# Mutating a nanobody against a Bacteroides DUF4248 protein

The target is a DUF4248 domain-containing protein from an unclassified Bacteroides, possibly just one domain of it: MHQTLTPRSYGVKELASIYFPNIAPASASIRLKRWIRTTPALLTALAETNYRLSSRILTPRQVEIICTEFGQP

The starting binder is a nanobody: QVQLQESGGGLVQSGGSLRLSCAASRNSPGVKVDGWYRQAPGNQRELVASIASSGTTAYVDSVKGRFTISRDIAENTVYLQMNSLNPEDTAVYYCKGPEPAGQELYHYWGKGTQVTVSS

Structure prediction before any mutation:
């Protein structure tokens, strides 16, 4: 595993497209949100940072939480 | 192939305790277990406990105060300590984890370990 993400804000579609580069960004976004939704403790941890499933932008903290949980792309 | 391996199930009397363990196979570096689910005959698989890498936990209400999920980072193993067991806890217990990074983001399951609580 190599660190490939810079520590910054990402759009949800932007981050999802890094994890799923071979599908449309909208489809990638749906898939990432489903992954978060089906990982209850992750959703709980993100909710503590004011994340919502309707969010379009992820803070650097939210990106860190996601990448720690799912690994670098 | 990624495989999750549950252990620690068995037969126990009501009021007793069991400790379940879940580890990824040796050939699956970077695979994380994120929770325990259970399925009794005739029912859908239900969440029991989940743990995030941050340490945040989530439990179904029926096990709060009796079950504790924990992680040993060094051993890449997730545990479920089950205390004050009752017959309604009888089920096959499964651990769950997402696919490794850089692949499609699907969930995978262990093969399950039977827990039977006698009255």
């Amino acid at each position: 595993m190599h660190q490939t993400l810079t520590p910054r804000s990402y759009g949800v579609k932007e981050l999802a497209s890094i994890y799923f580069p071979n599908i449309a960004p909208a489809s990638a976004s749906i898939r990432l949100k489903r992954w978060i939704r089906t990982t209850p403790a992750l959703l709980t941890a993100l909710a503590e940072t004011n994340y919502r499933l309707s969010s379009r932008i992820l803070t650097p903290r939210q990106v860190e939480i996601i990448c720690t949980e799912f690994g670098q792309p | 192939q990624v495989q999750l391996q549950e252990s620690g199930g068995g037969l126990v009397q009501s009021g007793g305790s069991l400790r379940l363990s879940c580890a990824a196979s040796r050939n699956s570096p970077g695979v994380k277990v994120d929770g325990w689910y259970r399925q009794a005959p005739g029912n859908q698989r239900e969440l029991v406990a989940s743990i995030a890498s941050s340490g945040t936990t989530a439990y179904v209400d029926s096990v709060k105060g009796r079950f504790t999920i924990s992680r040993d980072i060094a051993e890449n193993t997730v545990y479920l300590q089950m205390n004050s067991l009752n017959p309604e806890d009888t089920a096959v217990y499964y651990c769950k984890g997402p696919e490794p990074a850089g692949q499609e983001l699907y969930h995978y399951w262990g093969k399950g370990t039977q827990v039977t609580v006698s009255s």

The site is mostly helical. Here the target offers aromatic residues (F20, W35, F70), small ones (T38, T39, A41, T44, A45, T68) and charged ones (R31, E69). Numbering runs sequentially along each chain, without an antibody scheme, and CDR1, CDR2 and CDR3 are the nanobody's binding loops.

All structures and binding outcomes here are computer predictions, not measurements. Each candidate makes one mutation in the parent sequence, the best design so far.

## T to S at position 57

What does T to S at position 57, in CDR2, do? The starting nanobody cannot be placed reliably on the target, so its T57 has no assignable contacts. The candidate ranks about the same. Removing a methyl group leaves the placement unresolved, and threonine stays.

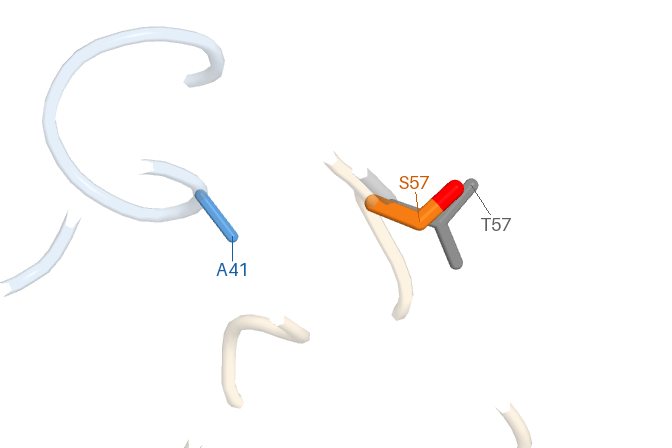
T to S at position 57, with the old side chain in gray, the new one in orange and target A41 in blue. In every panel, a dashed line is a polar contact in that particular model; only those that persist from model to model count as bonds in the text.

## P to I at position 100

How about P to I at position 100, in CDR3, where the proline's contacts are equally uncertain? This candidate ranks far better and becomes the parent sequence. The nanobody now adopts a defined pose, with its I100 against target W35 and F70. A branched hydrophobic side chain probably suits these aromatic rings, and removing proline may also free the loop's backbone.

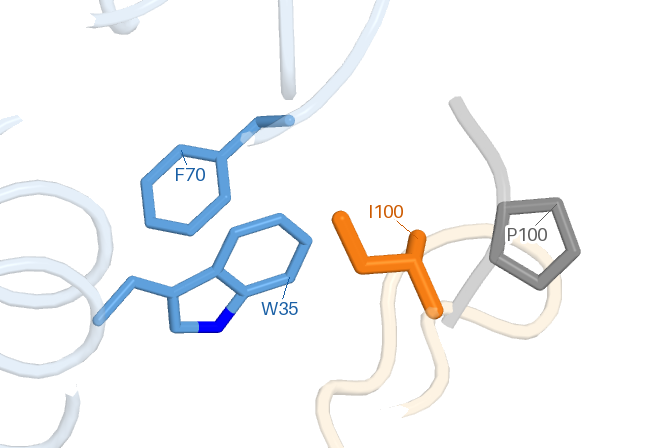
P to I at position 100, with target W35 and F70.

## A to Y at position 52

The binder's A52, in CDR2, rests against target A41. What follows from A to Y at position 52? The mutation is predicted to destabilize the complex greatly and is dropped. No reliable pose remains, which suggests that the space beside A41 fits a methyl group but not a ring.

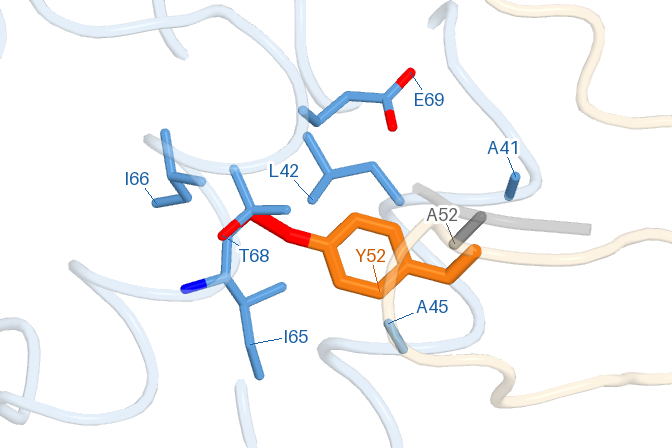
A to Y at position 52, with target residues including A41, L42, A45 and E69.

## D to L at position 34

In CDR1, the binder's D34 touches target A41 and lies near target E69, another negative charge. How does D to L at position 34 fare? It ranks far worse, so aspartate stays. Although the like charge is gone, the nanobody loses its defined placement. The contacts do not explain why; perhaps aspartate's size or polarity supports the local structure.

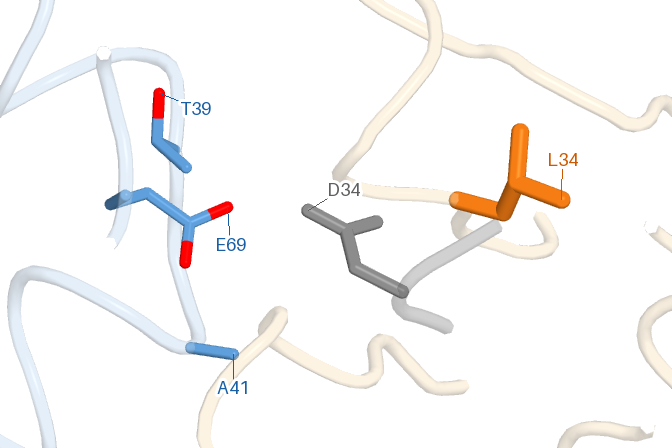
D to L at position 34, with target T39, A41 and E69.

## S to T at position 53

The binder's S53, in CDR2, sits against target T68 and E69, hydrogen bonding to E69 through both backbone and side chain. Does S to T at position 53 matter? The ranking hardly moves, and the parent sequence stands. Threonine makes the same contacts, presumably because it keeps the hydroxyl.

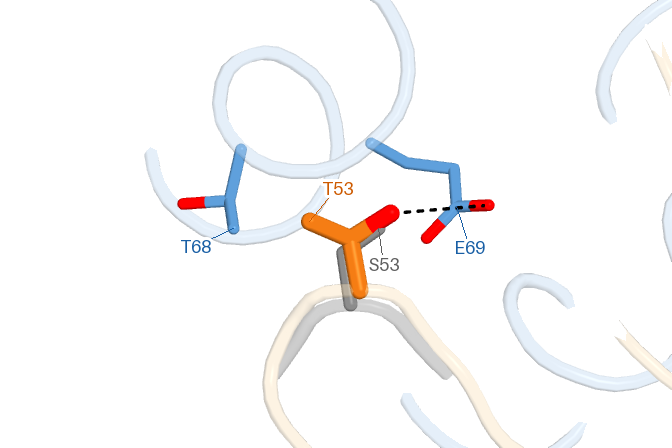
S to T at position 53, with target T68 and E69.

## Q to N at position 103

What comes of Q to N at position 103, which shortens a CDR3 side chain lying against target F20? The candidate ranks about level and is not kept. Asparagine still touches F20, its backbone hydrogen bonds to target R31, and the binder's L105 now reaches target F70. These extra contacts bring no clear predicted benefit.

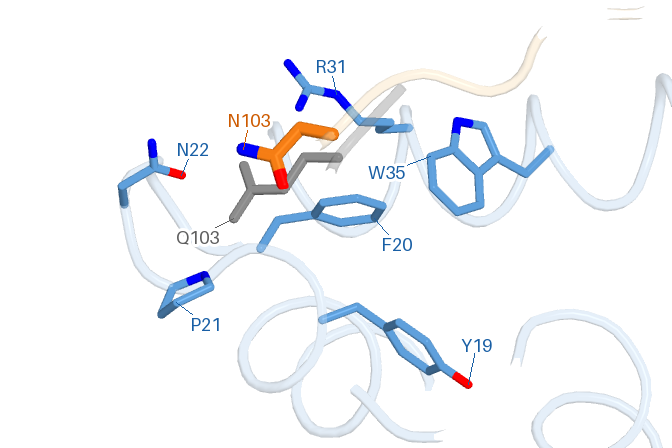
Q to N at position 103, with target residues including F20, N22 and R31.

## L to V at position 105

The binder's L105, in CDR3, leans on target W35. What is the effect of L to V at position 105? It is predicted to destabilize the complex, so leucine remains. Valine also touches W35, but its shorter side chain, branched nearer the backbone, may fit the ring less well.

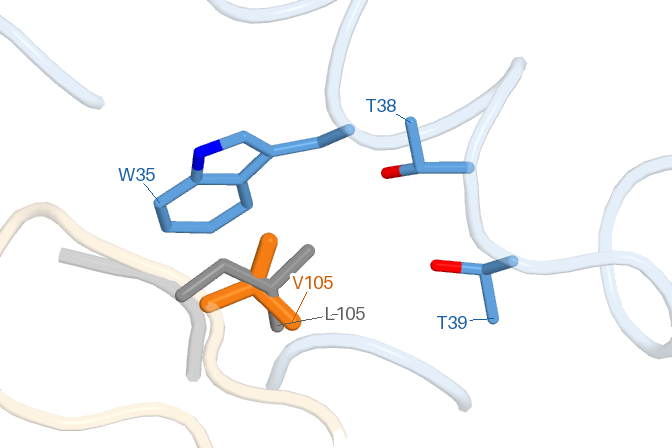
L to V at position 105, with target W35, T38 and T39.

## L to F at position 105

And L to F at position 105, which puts a ring where leucine meets target W35? This candidate ranks worse and is set aside. Phenylalanine touches W35 and target F70, while contacts shift elsewhere. Binder L47 meets target P40, and binder S50 hydrogen bonds to the backbone of target A41. Meanwhile, binder D34 leaves A41, binder A58 leaves target T44, and binder H107 loses its hydrogen bond to the backbone of target T38. The ring may nudge the whole nanobody into a poorer fit.

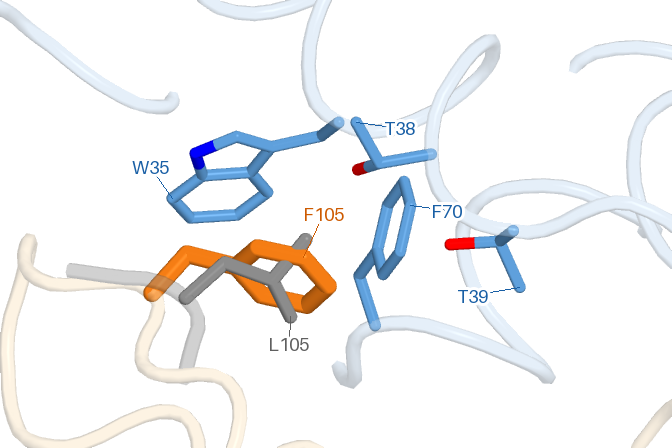
L to F at position 105, with target W35, T38, T39 and F70.

## S to D at position 53

How does S to D at position 53 play out, replacing the serine that touches target T68 and hydrogen bonds to target E69? The mutation ranks worse and is discarded. Aspartate keeps the packing and backbone bond with E69 but loses the side-chain bond and the T68 contact. Repulsion between the neighboring carboxylates is a likely cause.

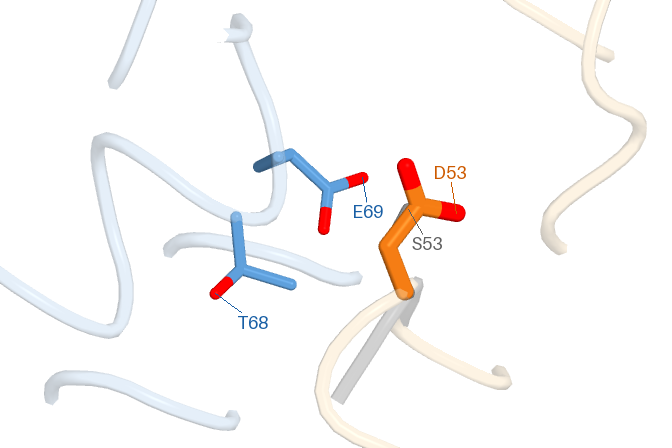
S to D at position 53, with target T68 and E69.

## S to R at position 53

What if that serine beside target T68 and E69 becomes positively charged, through S to R at position 53? The mutation is predicted to stabilize the complex and joins the parent sequence. Arginine lies against both residues and keeps the backbone hydrogen bond to E69, though not the side-chain one. No salt bridge appears, so the gain may come from the longer side chain's packing.

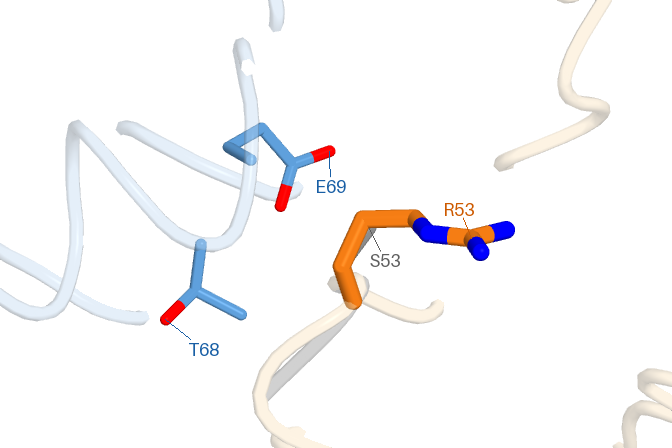
S to R at position 53, with target T68 and E69.

## A to K at position 52

What happens with A to K at position 52, which sets a long, flexible chain where alanine touches target A41? The candidate ranks far worse, and alanine stays. As with tyrosine, the nanobody can no longer be placed with confidence. Such different side chains share mainly their bulk, which points to crowding.

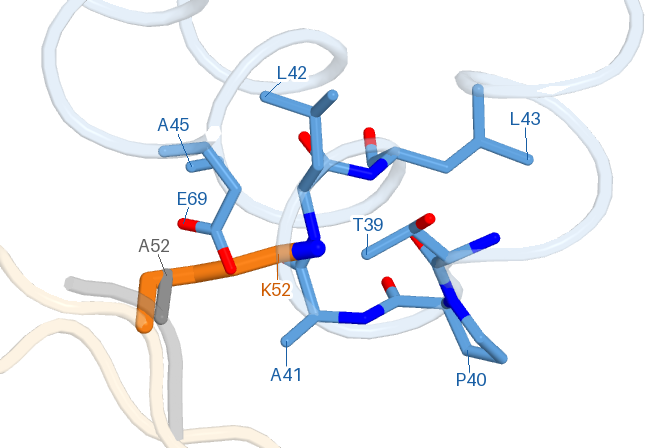
A to K at position 52, laid onto the earlier design's pose, with target residues including P40, A41 and L42.

## R to L at position 53

The binder's R53 contacts target T68 and E69. Where does R to L at position 53 rank? It comes out about even, so arginine is retained. Leucine reproduces the packing and the backbone hydrogen bond to E69, suggesting that nonpolar surface matters more here than positive charge.

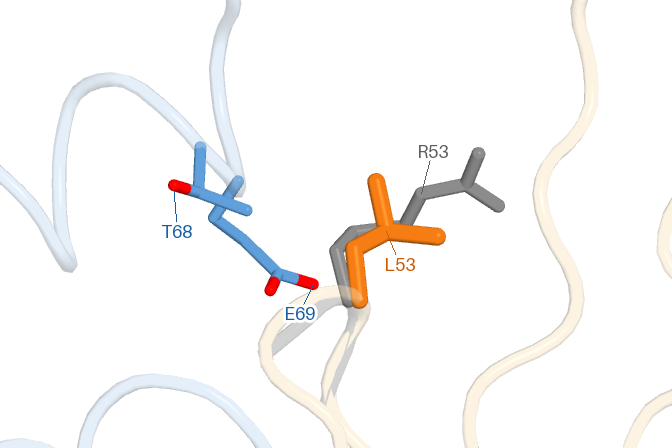
R to L at position 53, with target T68 and E69.

## S to R at position 50

The binder's S50, in CDR2, also sits against target A41. What does S to R at position 50 bring? It is predicted to destabilize the complex severely and is not adopted. The pose becomes unresolved, probably because arginine finds too little room where the proteins approach closely.

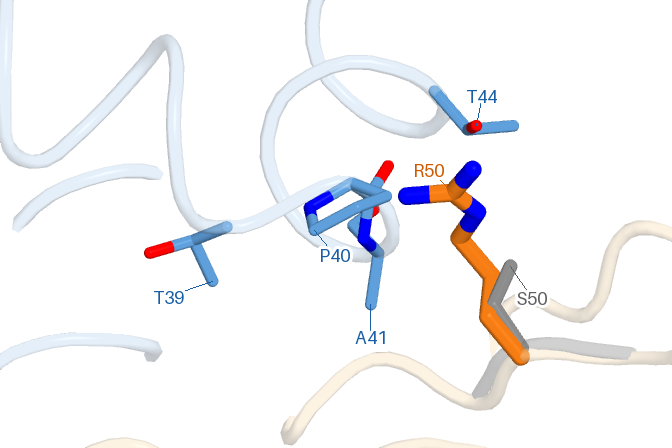
S to R at position 50, laid onto the earlier design's pose, with target T39, P40, A41 and T44.

## L to Y at position 105

How does the complex respond to L to Y at position 105, replacing the leucine on target W35? The candidate ranks far worse, leaving the parent sequence unchanged. Tyrosine holds no consistent contact with the target, and the gains and losses elsewhere match those seen with phenylalanine. The ring may again displace the nanobody, with the hydroxyl a further mismatch for a hydrophobic patch.

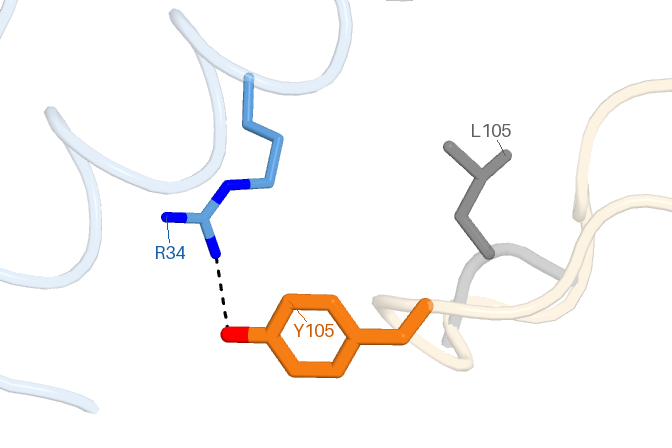
L to Y at position 105, with the old binder laid onto the new pose and target R34 drawn.

## P to Y at position 98

The binder's P98, in CDR3, makes no lasting contact with the target. Does P to Y at position 98 change anything? It ranks better and is carried forward. Tyrosine nestles against target T39, E69 and F70, hydrogen bonding to both the backbone and side chain of E69. Binder K32 also bonds to that backbone and binder L105 reaches F70, while binder H107 loses its bond to the backbone of target T38. Tyrosine probably fills unused space, pairing a ring for packing with a hydroxyl for polar partners.

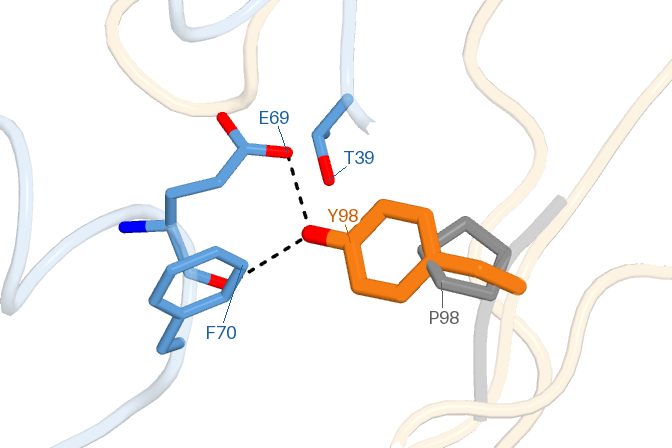
P to Y at position 98, with target T39, E69 and F70.

## V to L at position 33

What about V to L at position 33, a CDR1 residue with no regular partner on the target? The ranking is essentially unchanged, and valine stays. Leucine does not engage the target either, which likely explains the tie.

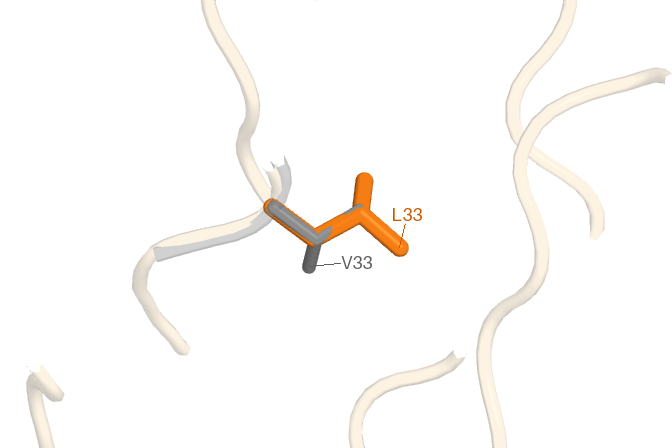
V to L at position 33, with no target residue close enough to draw.

## The resulting design

The best design combines P to I at position 100, S to R at position 53 and P to Y at position 98. It ranks far better than the start, and its predicted interface is moderately confident.

Its sequence is: QVQLQESGGGLVQSGGSLRLSCAASRNSPGVKVDGWYRQAPGNQRELVASIARSGTTAYVDSVKGRFTISRDIAENTVYLQMNSLNPEDTAVYYCKGYEIAGQELYHYWGKGTQVTVSS

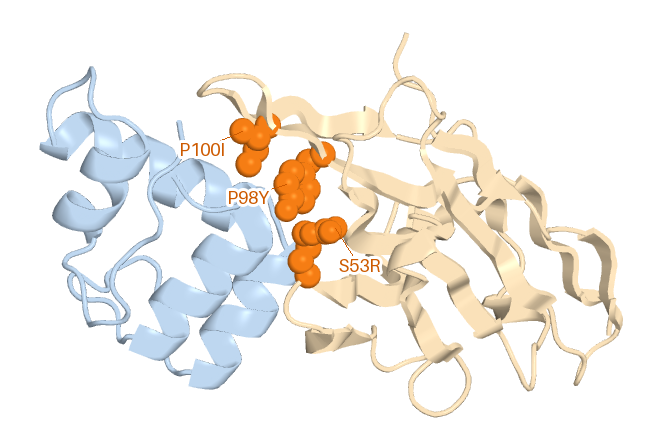
The whole final complex, with the target in pale blue, the binder in pale orange and the mutated side chains as orange spheres.

## What this target wants from a binder

The predictions favor aliphatic side chains against target W35 and F70: isoleucine at binder position 100 and leucine at 105, where valine and both tested rings rank worse. Around target E69, they favor tyrosine at binder position 98 and a longer, nonacidic residue at 53, either arginine or leucine. Facing target A41, the binder's small S50 and A52 are preferred.

Other modelled contacts include a salt bridge from binder E104 to target R31 and a hydrogen bond from binder H107 to target T38, though neither binder position is tested.

The predictions argue against bulk at binder positions 50 and 52, aspartate at 53 and aromatic rings at 105. They also favor keeping the binder's D34 over leucine, despite the like charge nearby.